# Tuning a nanobody against a DUF3343 protein

The surface this nanobody covered was a patchwork of loops, strand edges and short stretches of helix, where glutamates and lysines lay beside a few hydrophobic side chains. It belonged to a DUF3343 domain-containing protein from Actinomycetota, and the sequence used may represent just one domain. All structures and outcomes here were predicted by a model, and none was checked at the bench.

Target sequence: MLFKSGWRNQQTKENLVQDYSVVTFYSTHHALKAEKVLKKEVEILVVPVPRSISANCGIALKFPTSEAKKTEEILARNRVAFEGIFPWPNG

Starting nanobody: QVQLVESGGGLVRTGGSLRLSCAASGSTSRKLFFKWYRQAPGLQREWIATINSFGRTQYASSVEGRFTGSRENEETVYLYLNNLEPEDTAVYYCEVFPVFEPESYWGQGTQVTVSS

The predicted pose of the binder on its target:
Amino acid sequence: MLFKSGWRNQQTKENLVQDYSVVTFYSTHHALKAEKVLKKEVEILVVPVPRSISANCGIALKFPTSEAKKTEEILARNRVAFEGIFPWPNG
Amino acid sequence: QVQLVESGGGLVRTGGSLRLSCAASGSTSRKLFFKWYRQAPGLQREWIATINSFGRTQYASSVEGRFTGSRENEETVYLYLNNLEPEDTAVYYCEVFPVFEPESYWGQGTQVTVSS
């Protein structure tokens, strides 16, 4: 269970408090291509790679964790390689 | 800033169906996602469904297969409650979020009562 500003309900175990993940890329070119194909179908935000995550490219895409399967499907369908998917660090 | 109106609750017999709605206003150009919760008498509030800004849904195991969420438009979602049982009796709440923002907004709730 994640704590966020404005979230106080400890009873919502199955739908985790809105969790986010981040996908990292091998290059800025991969990241920008990914952003272009994903934004049509997935809620995404371009973010700096968090300090806790090692990546070859300094930008990443933040998205809801519930969309991880869809995100991977879209990237594969569009032949966009990605480096890894990690939990978005909180706090 | 964002105001929510839930509606569609009522009294229904076992096996019956209802459609709940949640309408947000004042969100102005922001992408929204919605969550549905319920609270039965004497129990803790329970998450039951999420409807994201593209209309994709997730459900708690307790309601999966019986409840269906859908998105009418950017500011309005529905929750279809099918095959209702007395244990579904609860106040149903809607929570709305602008995507990637920390603040959320709650409705006042709508009562669903399922009789045998």

Residues are numbered sequentially along each chain, without an antibody numbering scheme. At each step a script made substitutions in the baseline, meaning the best design so far, and the variant was compared with it.

1. Lysine in place of Arg56, in the binder's CDR2, sent computed binding sharply down. The arginine had formed a salt bridge with target Glu67 and a hydrogen bond to the Glu41 backbone, while lying against the like-charged Lys70. The variant had no reliable pose. Lysine kept the charge, so arginine's reach and broad hydrogen-bonding tip probably mattered too.

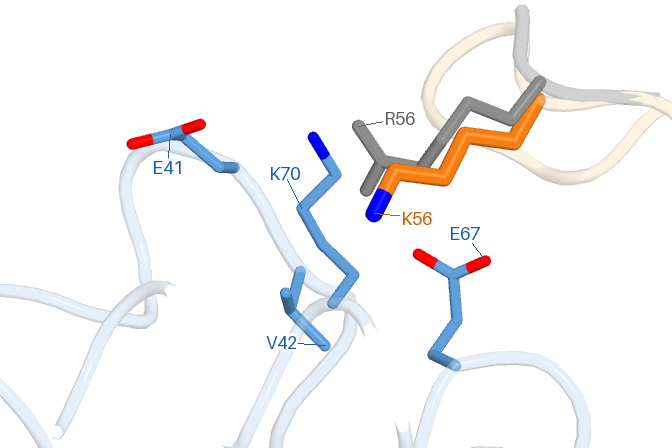
Lysine in place of Arg56 near target Glu41, Glu67 and Lys70, with the old side chain gray, the new one orange and target residues blue. Only one of the repeated predictions is pictured each time, with dashes for its possible hydrogen bonds; the text counts only contacts that most of the models share.

2. Tyrosine in place of Phe54, aspartate in place of Arg56 and tyrosine in place of Gln58 made the nanobody far less likely to bind, by the model. Within CDR2, Phe54 had rested on the target's loop from Lys40 to Glu43, while Gln58 only grazed Ser66. No dependable pose emerged. An aspartate facing target Glu67 could have been repelled, though the three effects were inseparable.

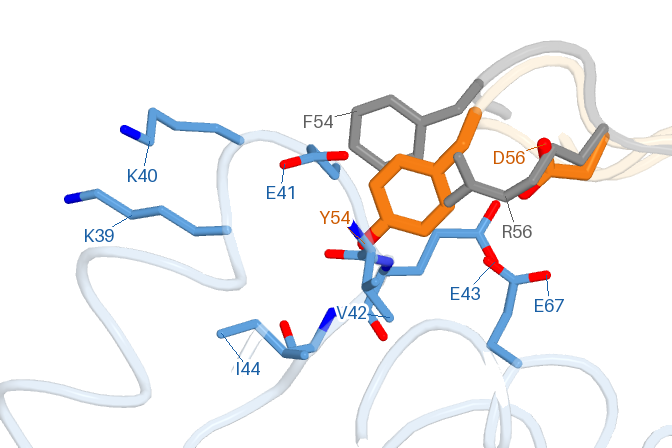
Tyrosine in place of Phe54 and aspartate in place of Arg56, with target Lys39 to Ile44 and Glu67.

3. With asparagine in place of Arg56, glutamine in place of Glu95 and proline in place of Phe97, computed binding fell steeply. The model could not place the variant with confidence. Neither CDR3 residue had held a steady contact, so the lost salt bridge to target Glu67 was the obvious suspect, although proline might also have distorted CDR3.

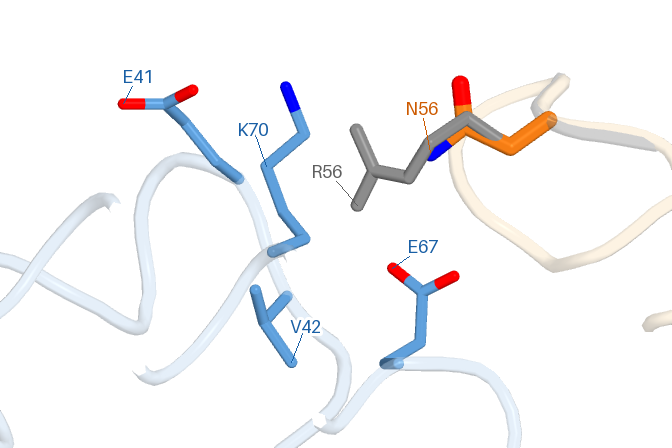
Asparagine in place of Arg56, near target Glu41, Val42, Glu67 and Lys70.

4. Isoleucine in place of Phe97 raised computed binding, and this variant became the baseline. The new CDR3 side chain only brushed target Val17 and Tyr20. Elsewhere, binder Phe33 settled against target Glu43 and Pro64, while binder Ser61 lost its backbone hydrogen bond to Glu14. The benefit may have been indirect, with a smaller residue letting the loops seat differently.

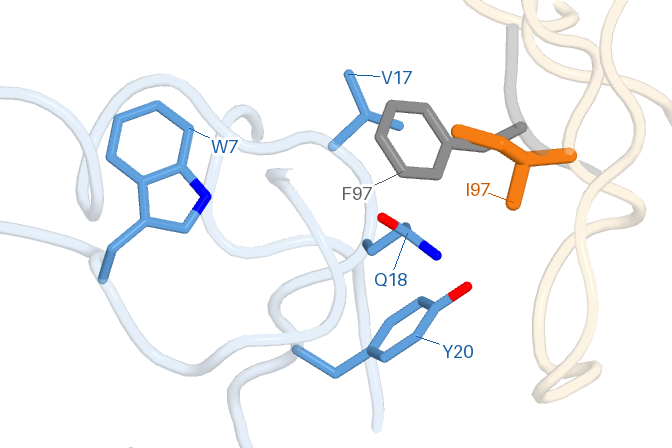
Isoleucine in place of Phe97, with target Trp7, Val17, Gln18 and Tyr20.

5. Arginine in place of Phe33 and arginine in place of Ser104 left the design much less likely to bind, by the model. In CDR1, the phenylalanine had leaned on target Glu43 and Pro64; in CDR3, the serine had skimmed Gln18. Positive charge looked reasonable beside a glutamate, and with no trustworthy pose, the contacts could not explain the drop.

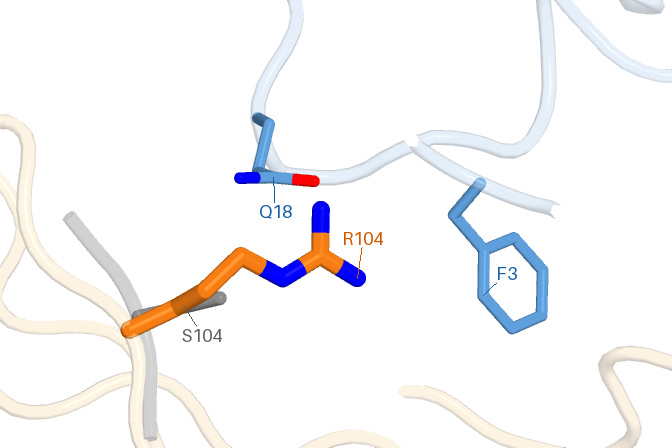
Arginine in place of Ser104, near target Phe3 and Gln18.

6. Tyrosine in place of Phe54, paired with methionine in place of Gln58, brought a large fall in computed binding. Arg56 was intact this time, yet the pose was again uncertain. Tyrosine's hydroxyl may have fitted poorly against the target's Lys40 to Glu43 loop, but losing the glutamine near Ser66 could also have contributed.

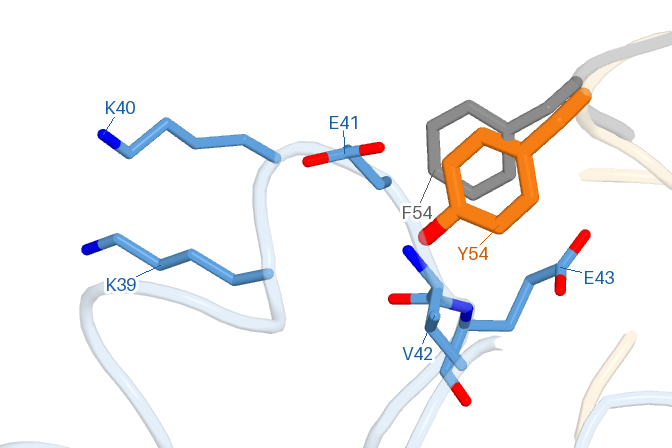
Tyrosine in place of Phe54, beside target Lys39 to Glu43.

7. Arginine in place of Ser53, histidine in place of Phe54 and aspartate in place of Pro102 drove computed binding far down. Binder Ser53 had hydrogen-bonded to target Glu43 through both backbone and side chain, whereas Pro102 had no lasting contact. No convincing pose remained. A bulky arginine and a more polar ring plausibly disturbed the close fit of CDR2.

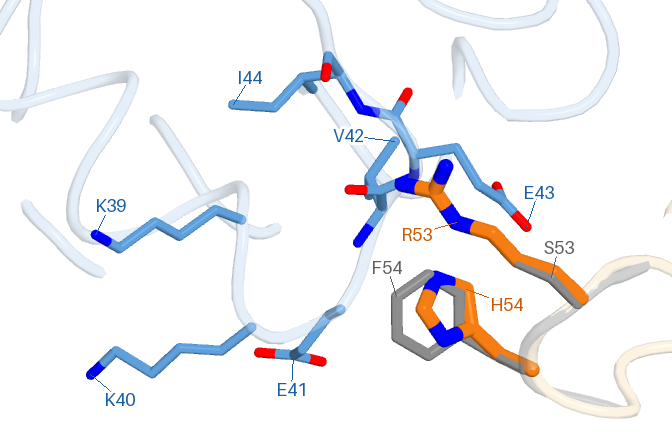
Arginine in place of Ser53 and histidine in place of Phe54, beside target Lys39 to Ile44.

8. Arginine in place of Phe33, histidine in place of Phe100 and arginine in place of Ser104 made the design more likely to bind, by the model, and all three entered the baseline. The pose shifted. Arg33 still lay against target Glu43 and Pro64, but added salt bridges to Glu43 and Glu67 and a hydrogen bond to Ser66. Arg104 had no steady partner.

In CDR3, His100 kept the backbone hydrogen bond to target Tyr20 and the packing against Tyr20, Ile44, Leu45 and Lys62. It gave up packing on Glu43 and Phe63, and gained a hydrogen bond to the Glu43 backbone. Only the histidine separated this variant from step 5, so it made the difference when both arginines were present, perhaps by allowing a pose that suited Arg33. It was never tried alone.

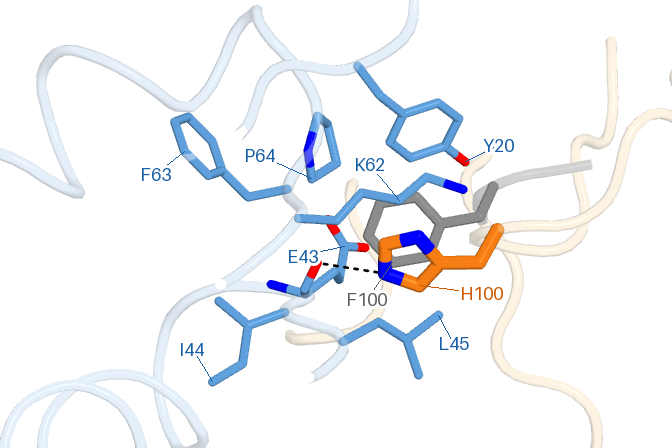
Histidine in place of Phe100, among target Tyr20, Glu43 to Leu45 and Lys62 to Pro64.

9. Isoleucine in place of Thr57 left computed binding about level, and the baseline stayed as it was. Neither side chain at this CDR2 position held a regular contact with the target. The pose moved and binder His100 slipped off target Ile44, at no evident cost.

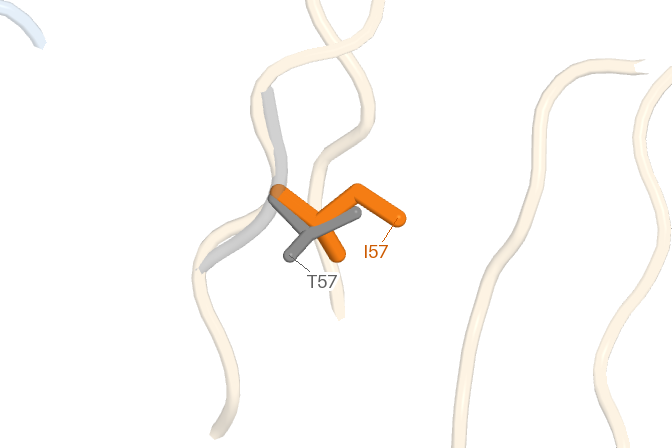
Isoleucine in place of Thr57, with no target residue close enough to draw.

10. Given tyrosine in place of Gln58 and tyrosine in place of His100, the nanobody was far less likely to bind, by the model. Gln58 had by now acquired a hydrogen bond to the backbone of target Ser66, and His100 had its own to the Glu43 backbone. The variant could not be placed reliably, possibly because the larger rings disrupted one or both bonds.

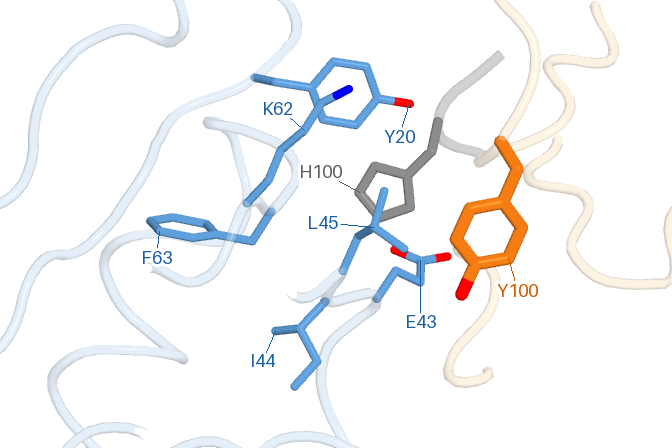
Tyrosine in place of His100, with target Tyr20, Glu43 to Leu45, Lys62 and Phe63.

11. Serine in place of Phe54 and aspartate in place of Glu101 cut computed binding heavily. No clear pose was found. Binder Glu101 had made only glancing contact with target Tyr20, so the likelier cause was serine, which was too small to cover the target loop as the ring had.

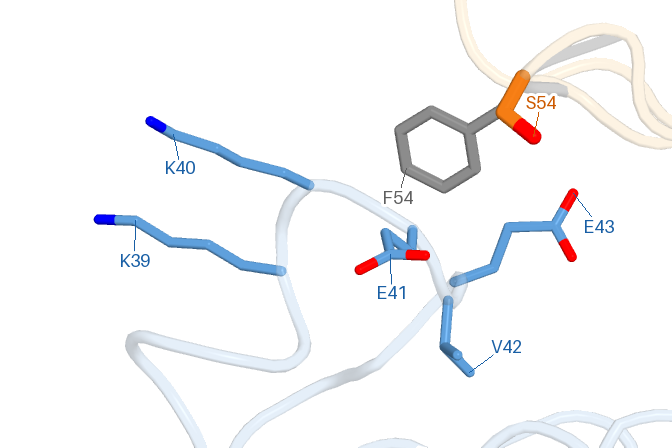
Serine in place of Phe54, beside target Lys39 to Glu43.

12. Tyrosine in place of Phe54 and phenylalanine in place of Arg56 took computed binding a long way down. The pose was unresolved. Phenylalanine could supply neither the salt bridge to target Glu67 nor the hydrogen bond to the Glu41 backbone, and any separate cost of the tyrosine stayed hidden.

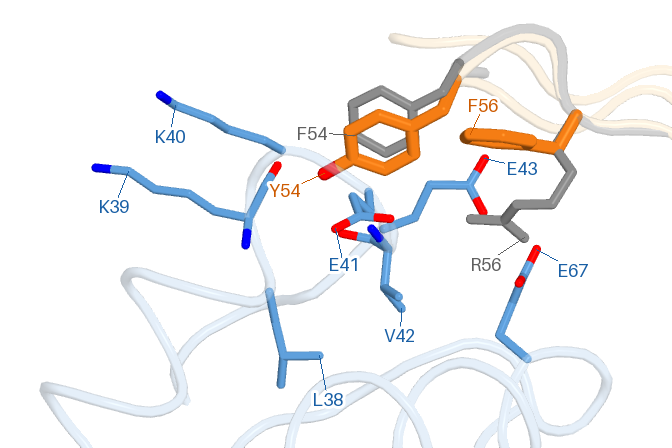
Tyrosine in place of Phe54 and phenylalanine in place of Arg56, with target Leu38 to Glu43 and Glu67.

13. Serine in place of Thr50, serine in place of Asn52 and isoleucine in place of Val99 made binding much less likely, by the model. Binder Asn52 had hydrogen-bonded to target Glu67 and, like Val99, pressed against Glu43; Thr50 had no stable contact. No firm pose survived, suggesting that even modest size changes around Glu43 were hard to accommodate.

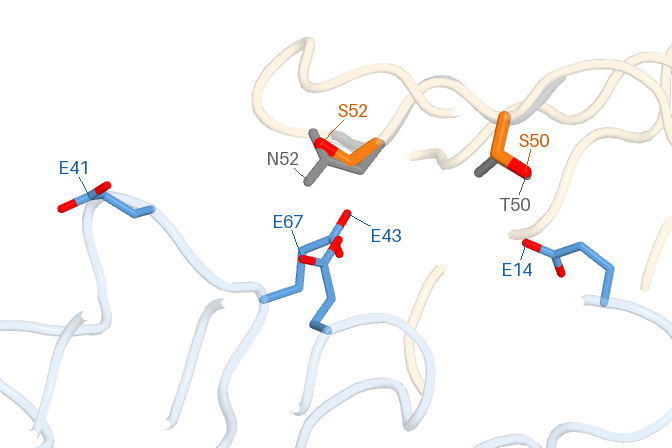
Serine in place of Thr50 and serine in place of Asn52, with target Glu14, Glu41, Glu43 and Glu67.

14. Methionine in place of Phe54 lowered computed binding. It covered the same target residues, Lys40 to Glu43, in a shifted pose where binder Arg104 also reached Gln18. Those contacts did not account for the decline, but a flat, rigid ring may have fitted the loop better than a flexible chain.

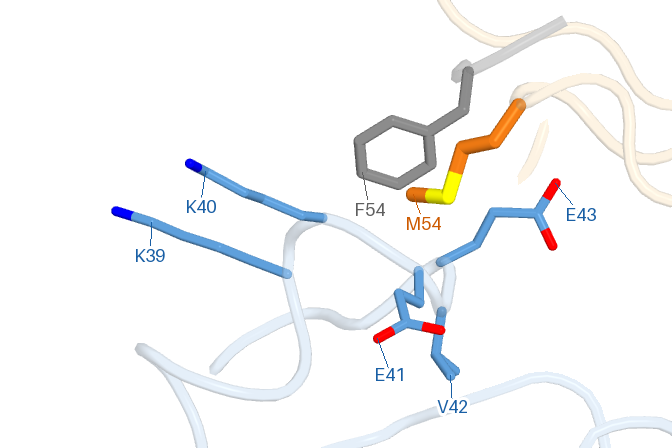
Methionine in place of Phe54, beside target Lys39 to Glu43.

15. After isoleucine in place of Lys35, lysine in place of Asn52 and tyrosine in place of Arg56, computed binding dropped sharply. Binder Lys35, in CDR1, had no consistent contact, but the other two had both been partners of target Glu67. Replacing them together may explain why the model found no secure pose.

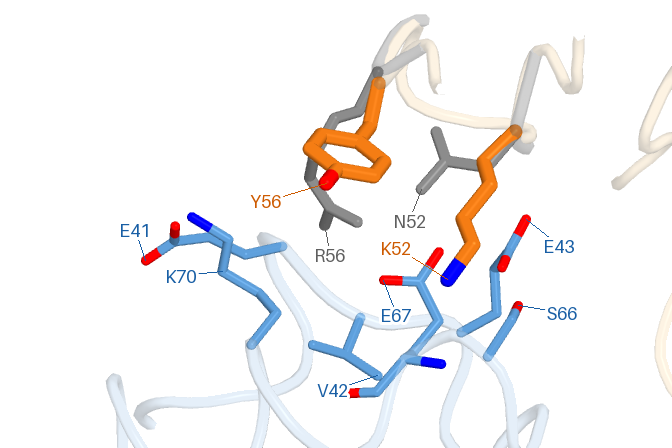
Lysine in place of Asn52 and tyrosine in place of Arg56, near target Glu41 to Glu43, Ser66, Glu67 and Lys70.

16. Proline in place of Arg33 left the nanobody far less likely to bind, by the model. No credible pose formed. Proline could not reproduce the salt bridges to target Glu43 and Glu67 or the hydrogen bond to Ser66, and it may also have strained the CDR1 backbone.

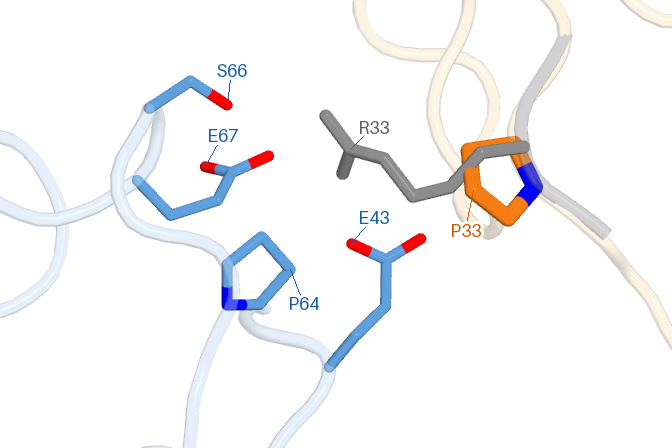
Proline in place of Arg33, near target Glu43, Pro64, Ser66 and Glu67.

17. Lysine in place of Arg33 sent computed binding steeply down. In the shifted pose, lysine retained the salt bridge to target Glu43 but lost the contacts with Pro64, Ser66 and Glu67. Binder Gln58 also let go of the Ser66 backbone. Arginine's wide guanidinium group apparently linked partners that a single amine could not.

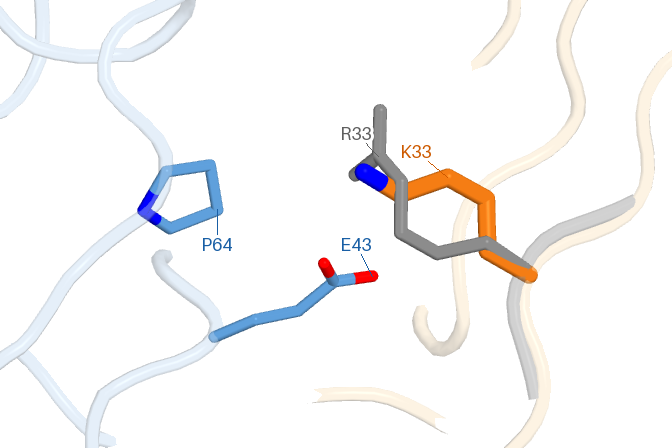
Lysine in place of Arg33, beside target Glu43 and Pro64.

18. Isoleucine in place of Thr57 and isoleucine in place of Pro98 pushed computed binding up, and both joined the baseline. The pose shifted, yet position 57 still had no steady contact and position 98, in CDR3, still only brushed target Tyr20. Since Ile57 alone had been neutral in step 9, Ile98 or the pairing seemed responsible. The contacts offered no reason, though removing proline may have let CDR3 relax.

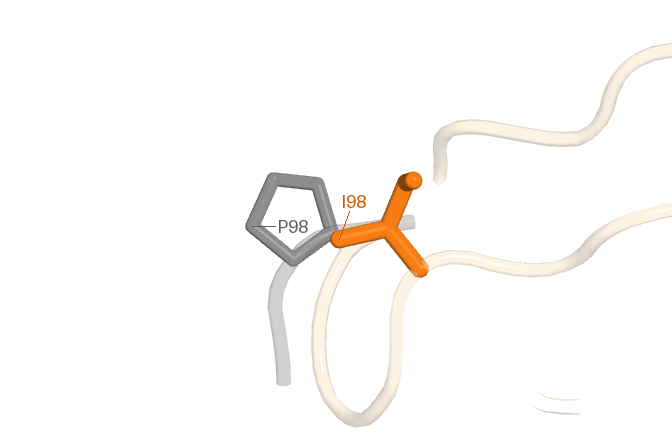
Isoleucine in place of Pro98, with no target residue close enough to draw.

19. Leucine in place of Phe54 and valine in place of Glu95 reduced computed binding greatly. The pose moved, and leucine touched target Glu41 to Glu43 but no longer Lys40. Position 95 stayed without a steady contact. Poorer coverage of the target loop was a plausible cause, though valine's share was unknown.

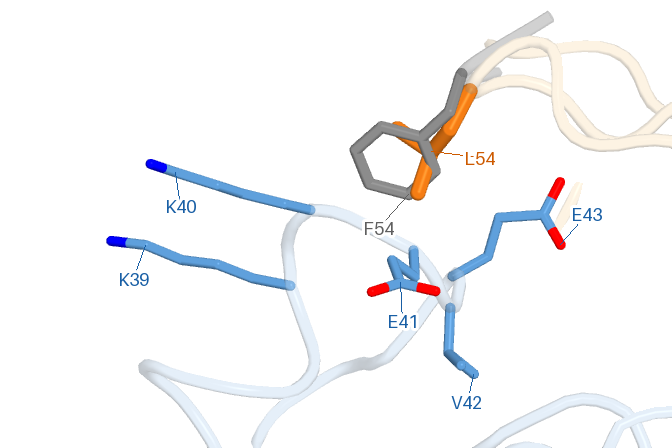
Leucine in place of Phe54, beside target Lys39 to Glu43.

The best design was the one from step 18, carrying Arg33, Ile57, Ile97, Ile98, His100 and Arg104. By the model, it was far more likely to bind than the starting nanobody, although confidence in its interface was only moderate.

Final nanobody: QVQLVESGGGLVRTGGSLRLSCAASGSTSRKLRFKWYRQAPGLQREWIATINSFGRIQYASSVEGRFTGSRENEETVYLYLNNLEPEDTAVYYCEVIIVHEPERYWGQGTQVTVSS

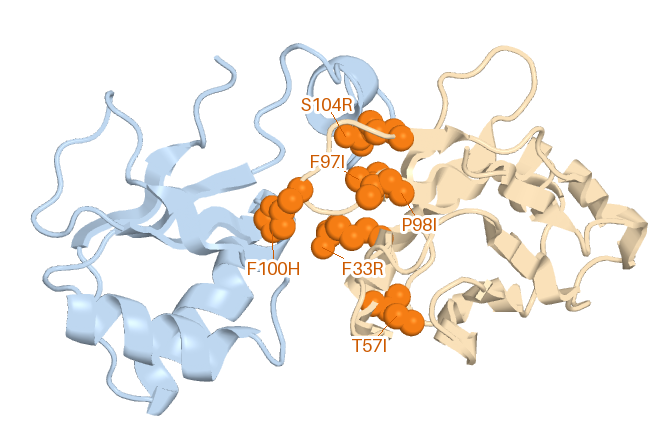
The final complex, with the target pale blue, the binder pale orange and side chains that differ from the start shown as orange spheres.

The predictions favored a binder built around the target's Glu43 and Glu67. Arginine at binder position 33 bridged both, arginine at 56 tied Glu67 to the Glu41 backbone, and the compact Asn52, Ser53 and Val99 surrounded Glu43. Position 54 did best with phenylalanine across the target's Lys40 to Glu43 loop. Alongside Arg33 and Arg104, position 100 favored histidine, a small ring able to pack near target Tyr20, Ile44 and Leu45 while hydrogen-bonding to the Glu43 backbone.

At the margins, binder Gln58 held the backbone of target Ser66, Arg104 paired with Asp19, and framework residues Gln44, Arg45 and Trp47 met the target's Trp7 or Gln11. Isoleucines at binder positions 97 and 98 appeared to help indirectly. The predictions argued against replacing Arg33 or Arg56, even with lysine, and against trading Phe54 for a polar or nonaromatic side chain.